# Side-chain replacements in a minibinder against a BrnT family toxin

The target is a BrnT family toxin from Erwiniaceae.

Target sequence: MPLLYLHHGYTYEWDSKKAQHNLDKHKISFELACEVFDDPNILSTRDLSEIYGEERWQHLGEIKGCVVLLVVSTDRNDNIRIISARKALPKEIGRYRQW

Starting minibinder: QLTAEEAVDELVRRNVRSPTARLALRNIFRRLLQRRRRRRRSGSSPPRLSQRLGDYRIVLSPDGDVSLYDAGGDRELVRAAQ

A model of the two together, with the target as the first chain:
Amino acid sequence: MPLLYLHHGYTYEWDSKKAQHNLDKHKISFELACEVFDDPNILSTRDLSEIYGEERWQHLGEIKGCVVLLVVSTDRNDNIRIISARKALPKEIGRYRQW
Amino acid sequence: QLTAEEAVDELVRRNVRSPTARLALRNIFRRLLQRRRRRRRSGSSPPRLSQRLGDYRIVLSPDGDVSLYDAGGDRELVRAAQ
Repeated sequence: MPLLYLHHGYTYEWDSKKAQHNLDKHKISFELACEVFDDPNILSTRDLSEIYGEERWQHLGEIKGCVVLLVVSTDRNDNIRIISARKALPKEIGRYRQW
Repeated sequence: QLTAEEAVDELVRRNVRSPTARLALRNIFRRLLQRRRRRRRSGSSPPRLSQRLGDYRIVLSPDGDVSLYDAGGDRELVRAAQ
């Protein structure tokens, strides 16, 4: 059963074990990751669905006014399912700042 | 009563099923408005601005109207508050 998380008019979901793994590996909780969607300058990019069989999204957004994250999601019904979250790499930060 | 962002949210909610696409299209609209404001400070007539998101395309007209096109070519029209 995925955990449901309501945040600013959107419902997010995730697998609790994957969220814990992401926290251990990247030191980013999925609750914190959802804050990228509050960034008015968020850069969202859709992966080509023909390769994956489902729509995947990459989101570059700044949190806490200081850190750019890369968040990966997919849609599950009306929910945004968080797959992973980590700090953005320098090339990704450059892409976010050029947006 | 609605802000421009709330009006675009309503249009997108009615016409786009993907919650992520709804969010992404709203953010693109916001950025097109920001680009429009920079052009207005120069004193020139505002251009027609557009941006794709997959098969969707959002267009901001010189008049301030917002159009959303989908894979079927359907058109929805929402006026952005200035």

All structures and binding outcomes described here come from computation, not from measurement.

## Helix 1 and the middle of helix 2

The first step makes the replacement A7R in binder helix 1, where the alanine has no stable contact with the target. The variant ranks about level with the starting design. The arginine finds no partner either, and the starting design remains the template, the best design so far, on which each step builds.

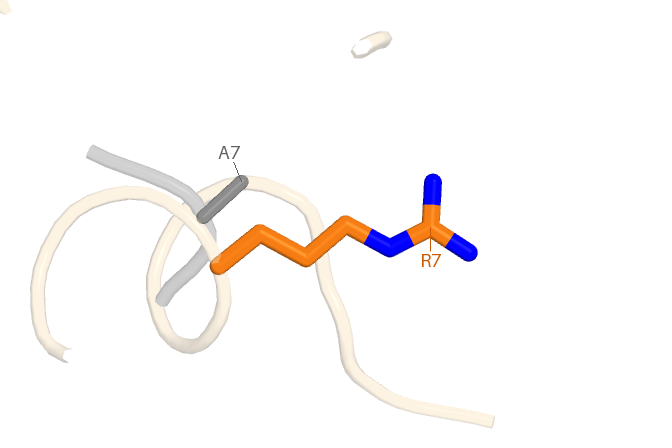
The binder's A7R site, with the old side chain in gray and the new one in orange; target residues, blue in close-ups, are too distant to appear here. Only one of the repeated predictions is pictured each time, with dashes for its possible hydrogen bonds; some don't hold up in repeat predictions, and the text doesn't count them.

The second step combines N27L/Q34R/Q51R. In the binder, N27 rests against target I42, Q34 grazes target N41, and Q51 has no lasting contact. The rank is essentially unchanged, and the template stays. L27 only brushes target D39, P40 and I42, as R34 does target N41 and R51 target W99. Binder L53 gains packing against target S44, but these adjustments appear either to matter little or to cancel.

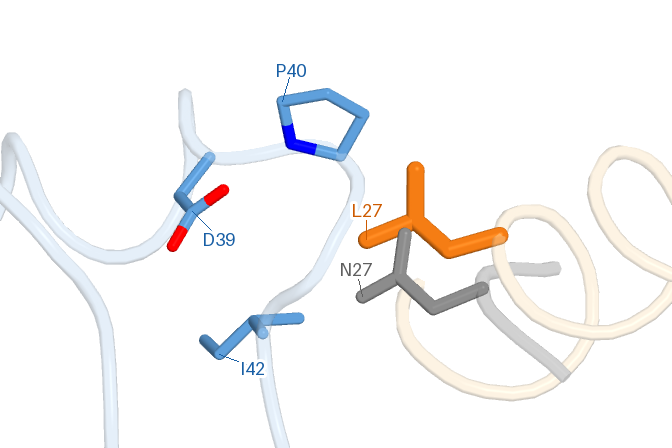
The N27L replacement beside target D39, P40 and I42.

R31F replaces a helix 2 arginine that lies against target W99 and forms hydrogen bonds to its backbone and to target N41. This variant is predicted to bind more weakly and is set aside. Phenylalanine preserves the packing on the tryptophan but has no side-chain donor, which suggests that the site rewards arginine's hydrogen bonds as well as its bulk.

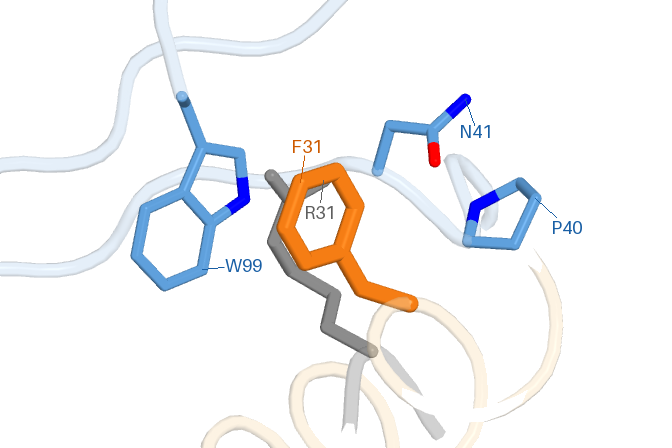
R31F with target P40, N41 and W99.

D9E/N27L changes a helix 1 aspartate with no steady partner, together with the asparagine that lies on target I42. The pair ranks higher and becomes the template. Binder E9 still makes no stable contact, L27 packs against target I42, and binder L53 picks up target S44. Leucine plausibly suits a nonpolar isoleucine neighbour better than an amide does, although this step does not separate the two replacements.

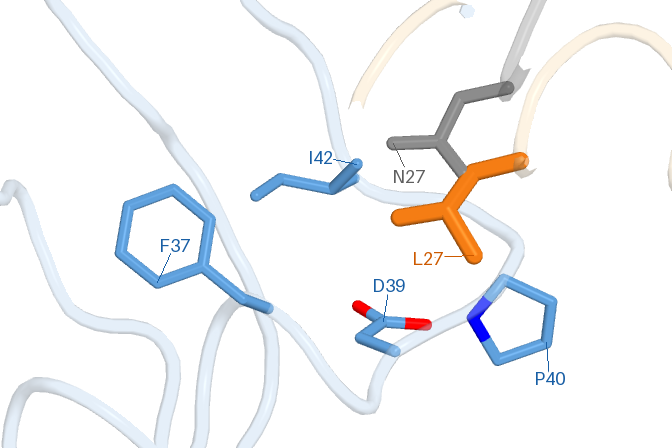
N27L among target F37, D39, P40 and I42.

## Helix 2 and the loop leading into it

S18I/L27K alters the loop serine that hydrogen-bonds to target D75 and the leucine on target I42. The design ranks far lower and is dropped. It cannot be placed on the target with confidence, so its contacts are unknown. Isoleucine lacks the hydroxyl that engages the aspartate, and lysine brings charge to a nonpolar contact; either could be responsible.

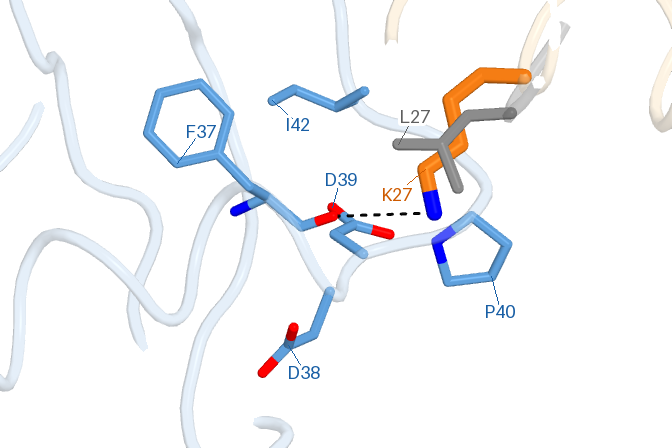
L27K with target F37, D38, D39, P40 and I42.

The next step, L23V/A24L/L27A, redistributes bulk along helix 2. In the template, L23 sits on target Y10 and F37, A24 scarcely reaches target S44, and L27 lies on target I42. Binding is predicted to be tighter, and all three replacements are carried forward.

Binder V23 keeps both aromatic partners and adds target I80, L24 spreads over target I42, S44, W57 and H59, and A27 meets target P40. Other contacts shift too. Target Y10 gains hydrogen bonds with binder E9 and the backbone of binder R22, as well as packing from R22, while losing its hydrogen bond with binder R26. Binder A21 and L53 no longer pack against target W57 and S44, respectively. A reasonable reading is that leucine fills space left open at position 24 while its smaller neighbours let the helix settle, but the gain belongs to the set.

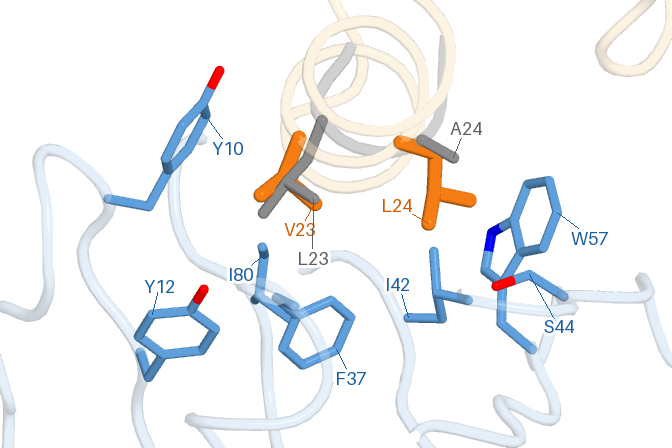
L23V and A24L against target Y10, Y12, F37, I42, S44, W57 and I80.

## The scaffold and the contacts with target P40 and Y10

S61T adds a methyl group to a serine in binder strand 2 that has no regular contact with the target. The rank barely moves, and the template is retained. The threonine likewise engages nothing on the target.

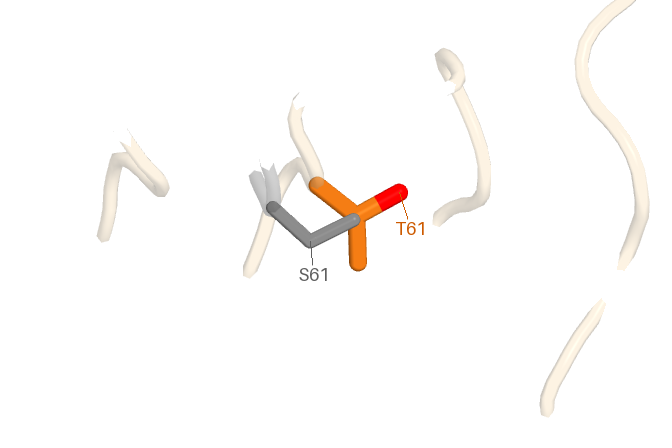
The S61T site, with no target residue near enough to draw.

R30Q exchanges an arginine lying on target P40 for a shorter, neutral residue. Predicted binding stays about the same, so the replacement is not adopted. Glutamine covers the same proline, implying that this contact depends on the side chain's aliphatic stem more than on its charge.

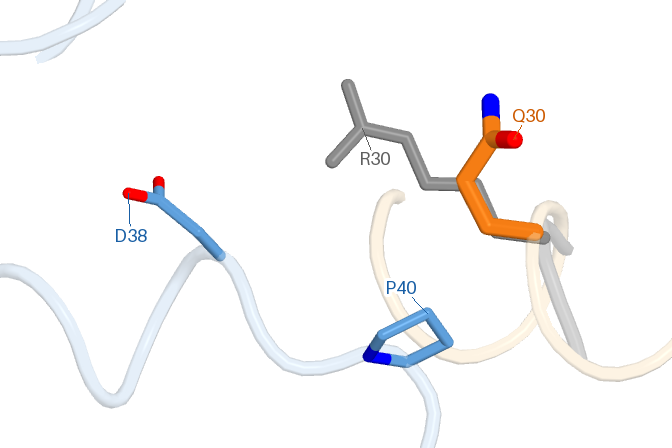
R30Q next to target D38 and P40.

R22E reverses the charge of a binder residue that leans on target Y10 and hydrogen-bonds to it through its own backbone. The variant is predicted to bind much more weakly, and the template keeps R22. Glutamate still touches the tyrosine, but the backbone hydrogen bond disappears, along with the bond from binder E9 to target Y10 and the packing of binder R31 on target W99. Repulsion from acidic target residues such as D78 may shift the helix, which would account for losses so far apart.

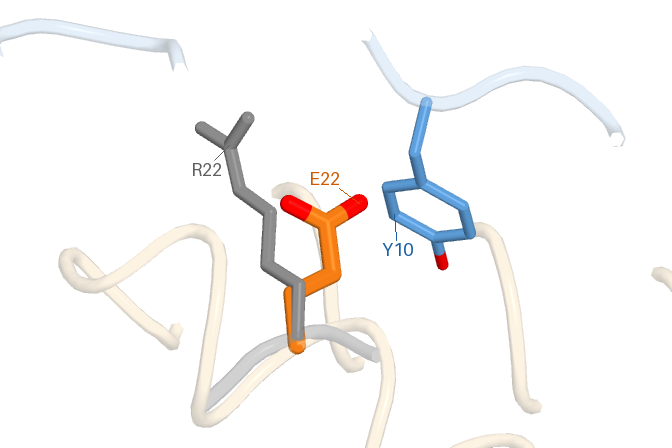
R22E alongside target Y10.

L11A shortens a helix 1 leucine that makes no sustained contact with the target. The design ranks higher and takes over as the template. The alanine makes no such contact either, so the contacts do not explain the gain; an indirect effect on the binder's own packing is one possibility.

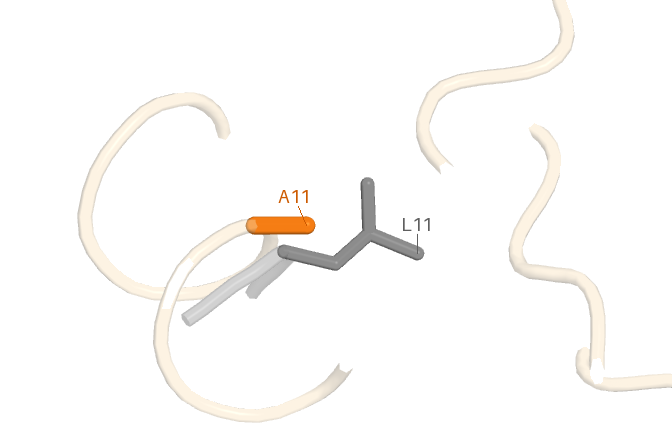
The L11A site, with no target residue within drawing distance.

## The contacts around target D75 and W99

In T20E/V23T, the original threonine packs against target W57 and hydrogen-bonds to target D75 through both side chain and backbone, while the valine sits among target Y10, F37 and I80. The result ranks far below the template and is discarded. No reliable binding geometry emerges. A glutamate facing an aspartate would be repelled, and a hydroxyl would be costly to bury in a largely nonpolar patch, but their separate effects are unknown.

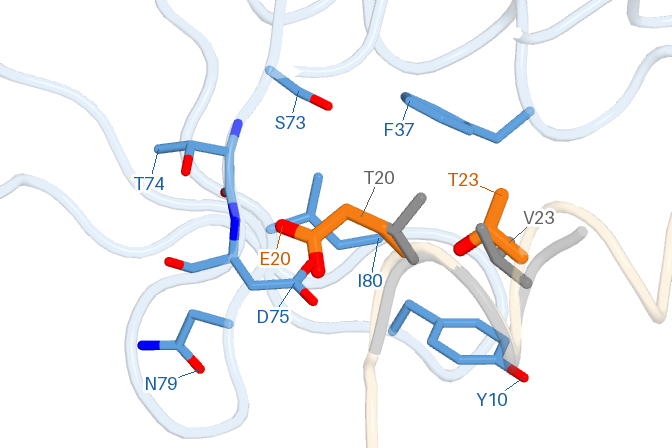
T20E/V23T laid onto the template's pose, with target Y10, F37, S73, T74, D75, N79 and I80.

R31E/Q51L replaces the arginine that now lies on target P40 and W99, with hydrogen bonds to target N41 and the W99 backbone, and a strand 1 glutamine that just reaches the same tryptophan. Predicted binding is far weaker, and neither replacement is kept. The complex is again too uncertain for contacts to be assigned. Glutamate cannot donate arginine's hydrogen bonds, an explanation consistent with R31F, though Q51L may also contribute.

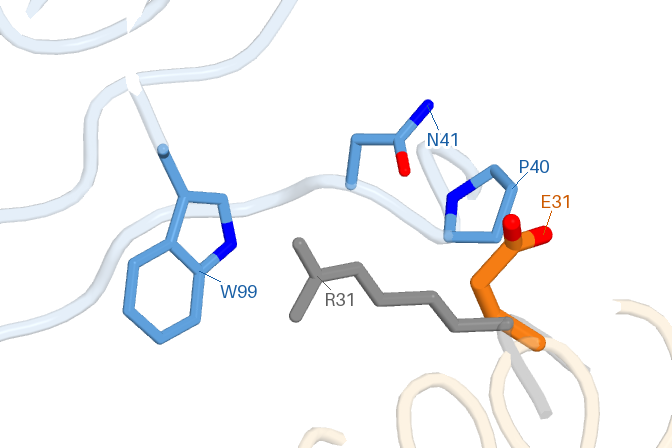
R31E near target P40, N41 and W99.

P19A/Q51R changes the proline at the start of helix 2, which nestles against target D75, D78, N79 and I80, and the glutamine at the edge of target W99. It ranks much lower, leaving the template in place. Binder A19 retains only target D78 and N79, R51 packs against target W99, and binder A27 loses target P40. The reduced packing could matter, but this step alone cannot assign the loss to either replacement.

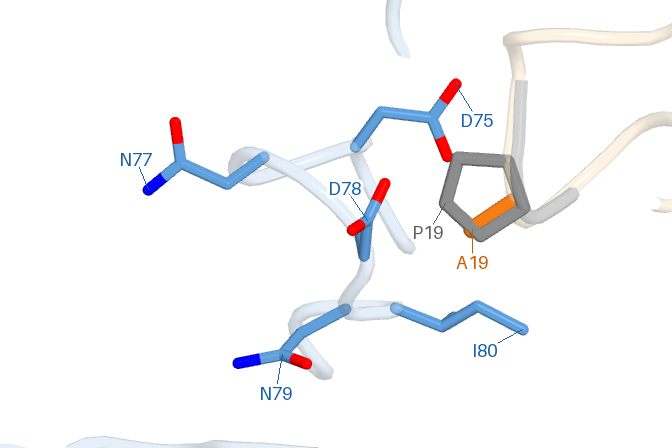
P19A, from P19A/Q51R, with target D75, N77, D78, N79 and I80.

P19A/Q34R pairs the same proline replacement with a change to a glutamine resting on target P40. This design ranks lower and is not carried forward. A19 again keeps only target D78 and N79, while R34 stays on target P40. Binder R22 gains a salt bridge to target D78, but binder A27 leaves target P40 and binder R31 loses its hydrogen bond to target N41. These losses may outweigh the new ion pair.

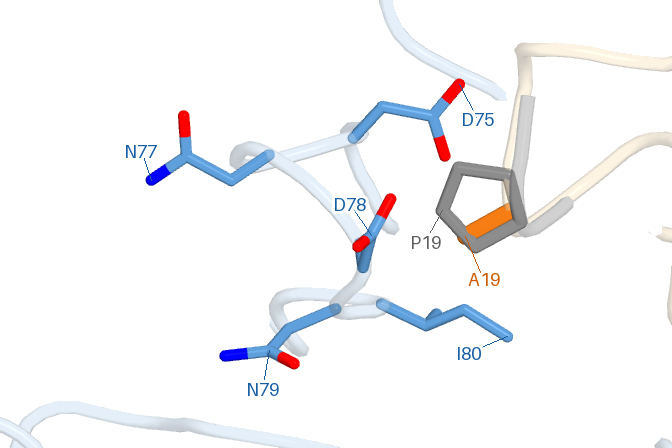
P19A, from P19A/Q34R, beside target D75, N77, D78, N79 and I80.

P19A/R57V removes the proline from the same site along with a strand 2 arginine that has no steady target partner. The variant ranks on a par with the template, which is kept. V57 makes no stable contact, and A19 shows the same reduced packing as before. Unless R57V compensates, alanine seems tolerable at position 19, so the two preceding losses probably involve the accompanying replacements.

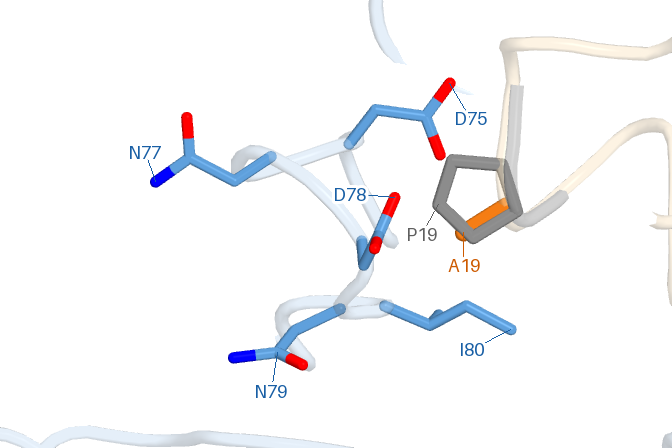
P19A, from P19A/R57V, facing target D75, N77, D78, N79 and I80.

Q51R alone replaces the glutamine that lightly touches target W99. The design is predicted to bind far more weakly and is rejected. R51 holds no steady contact, and binder R31 loses its hydrogen bond to the backbone of target W99, perhaps because a second arginine nearby disturbs it. Q51R could therefore account for the fall of P19A/Q51R, although the contacts differ there. Its cost seems to depend on context, since N27L/Q34R/Q51R leaves the starting design's rank about unchanged.

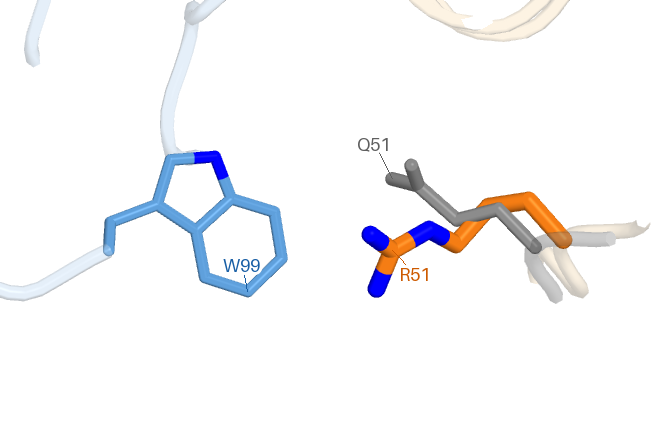
Q51R with target W99.

## The interface as a whole

The best design is the template established by L11A. It carries D9E/L11A/L23V/A24L/N27A relative to the starting design, ranks far higher than that design, and has a confidently predicted interface.

Final sequence: QLTAEEAVEEAVRRNVRSPTARVLLRAIFRRLLQRRRRRRRSGSSPPRLSQRLGDYRIVLSPDGDVSLYDAGGDRELVRAAQ

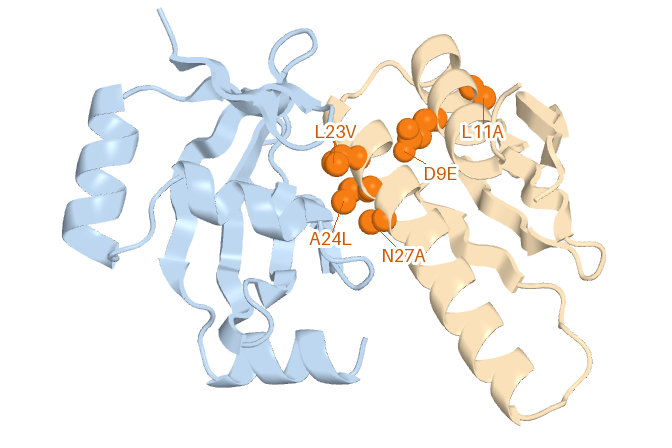
The final complex, with the target in pale blue, the binder in pale orange and the side chains that differ from the start as orange spheres.

The predictions favor a binder whose helix 2 presents a nonpolar centre between two polar anchors. At one end, the small hydroxyl-bearing residues S18 and T20 hydrogen-bond to target D75. At the other, R31 combines packing on target W99 with hydrogen bonds to its backbone and to target N41. Between them, the favored combination is valine at 23 against target Y10, F37 and I80, leucine at 24 across target I42, S44 and W57, and alanine at 27 on target P40. Alongside, binder R22 and R26 lie on target Y10, with R26 also bonding to the backbone of target H8. Away from the interface, alanine is preferred to leucine at binder position 11.

Binder position 30 accepts glutamine, and position 19 appears able to accept alanine, though neither brings a gain. The predictions disfavor glutamate at 22, phenylalanine at 31 and, in this template, arginine at 51. With less certainty, because the replacements come in pairs, they also argue against removing the hydroxyl at 18, placing acidic residues at 20 or 31, and introducing a polar side chain at 23 or a charged one at 27.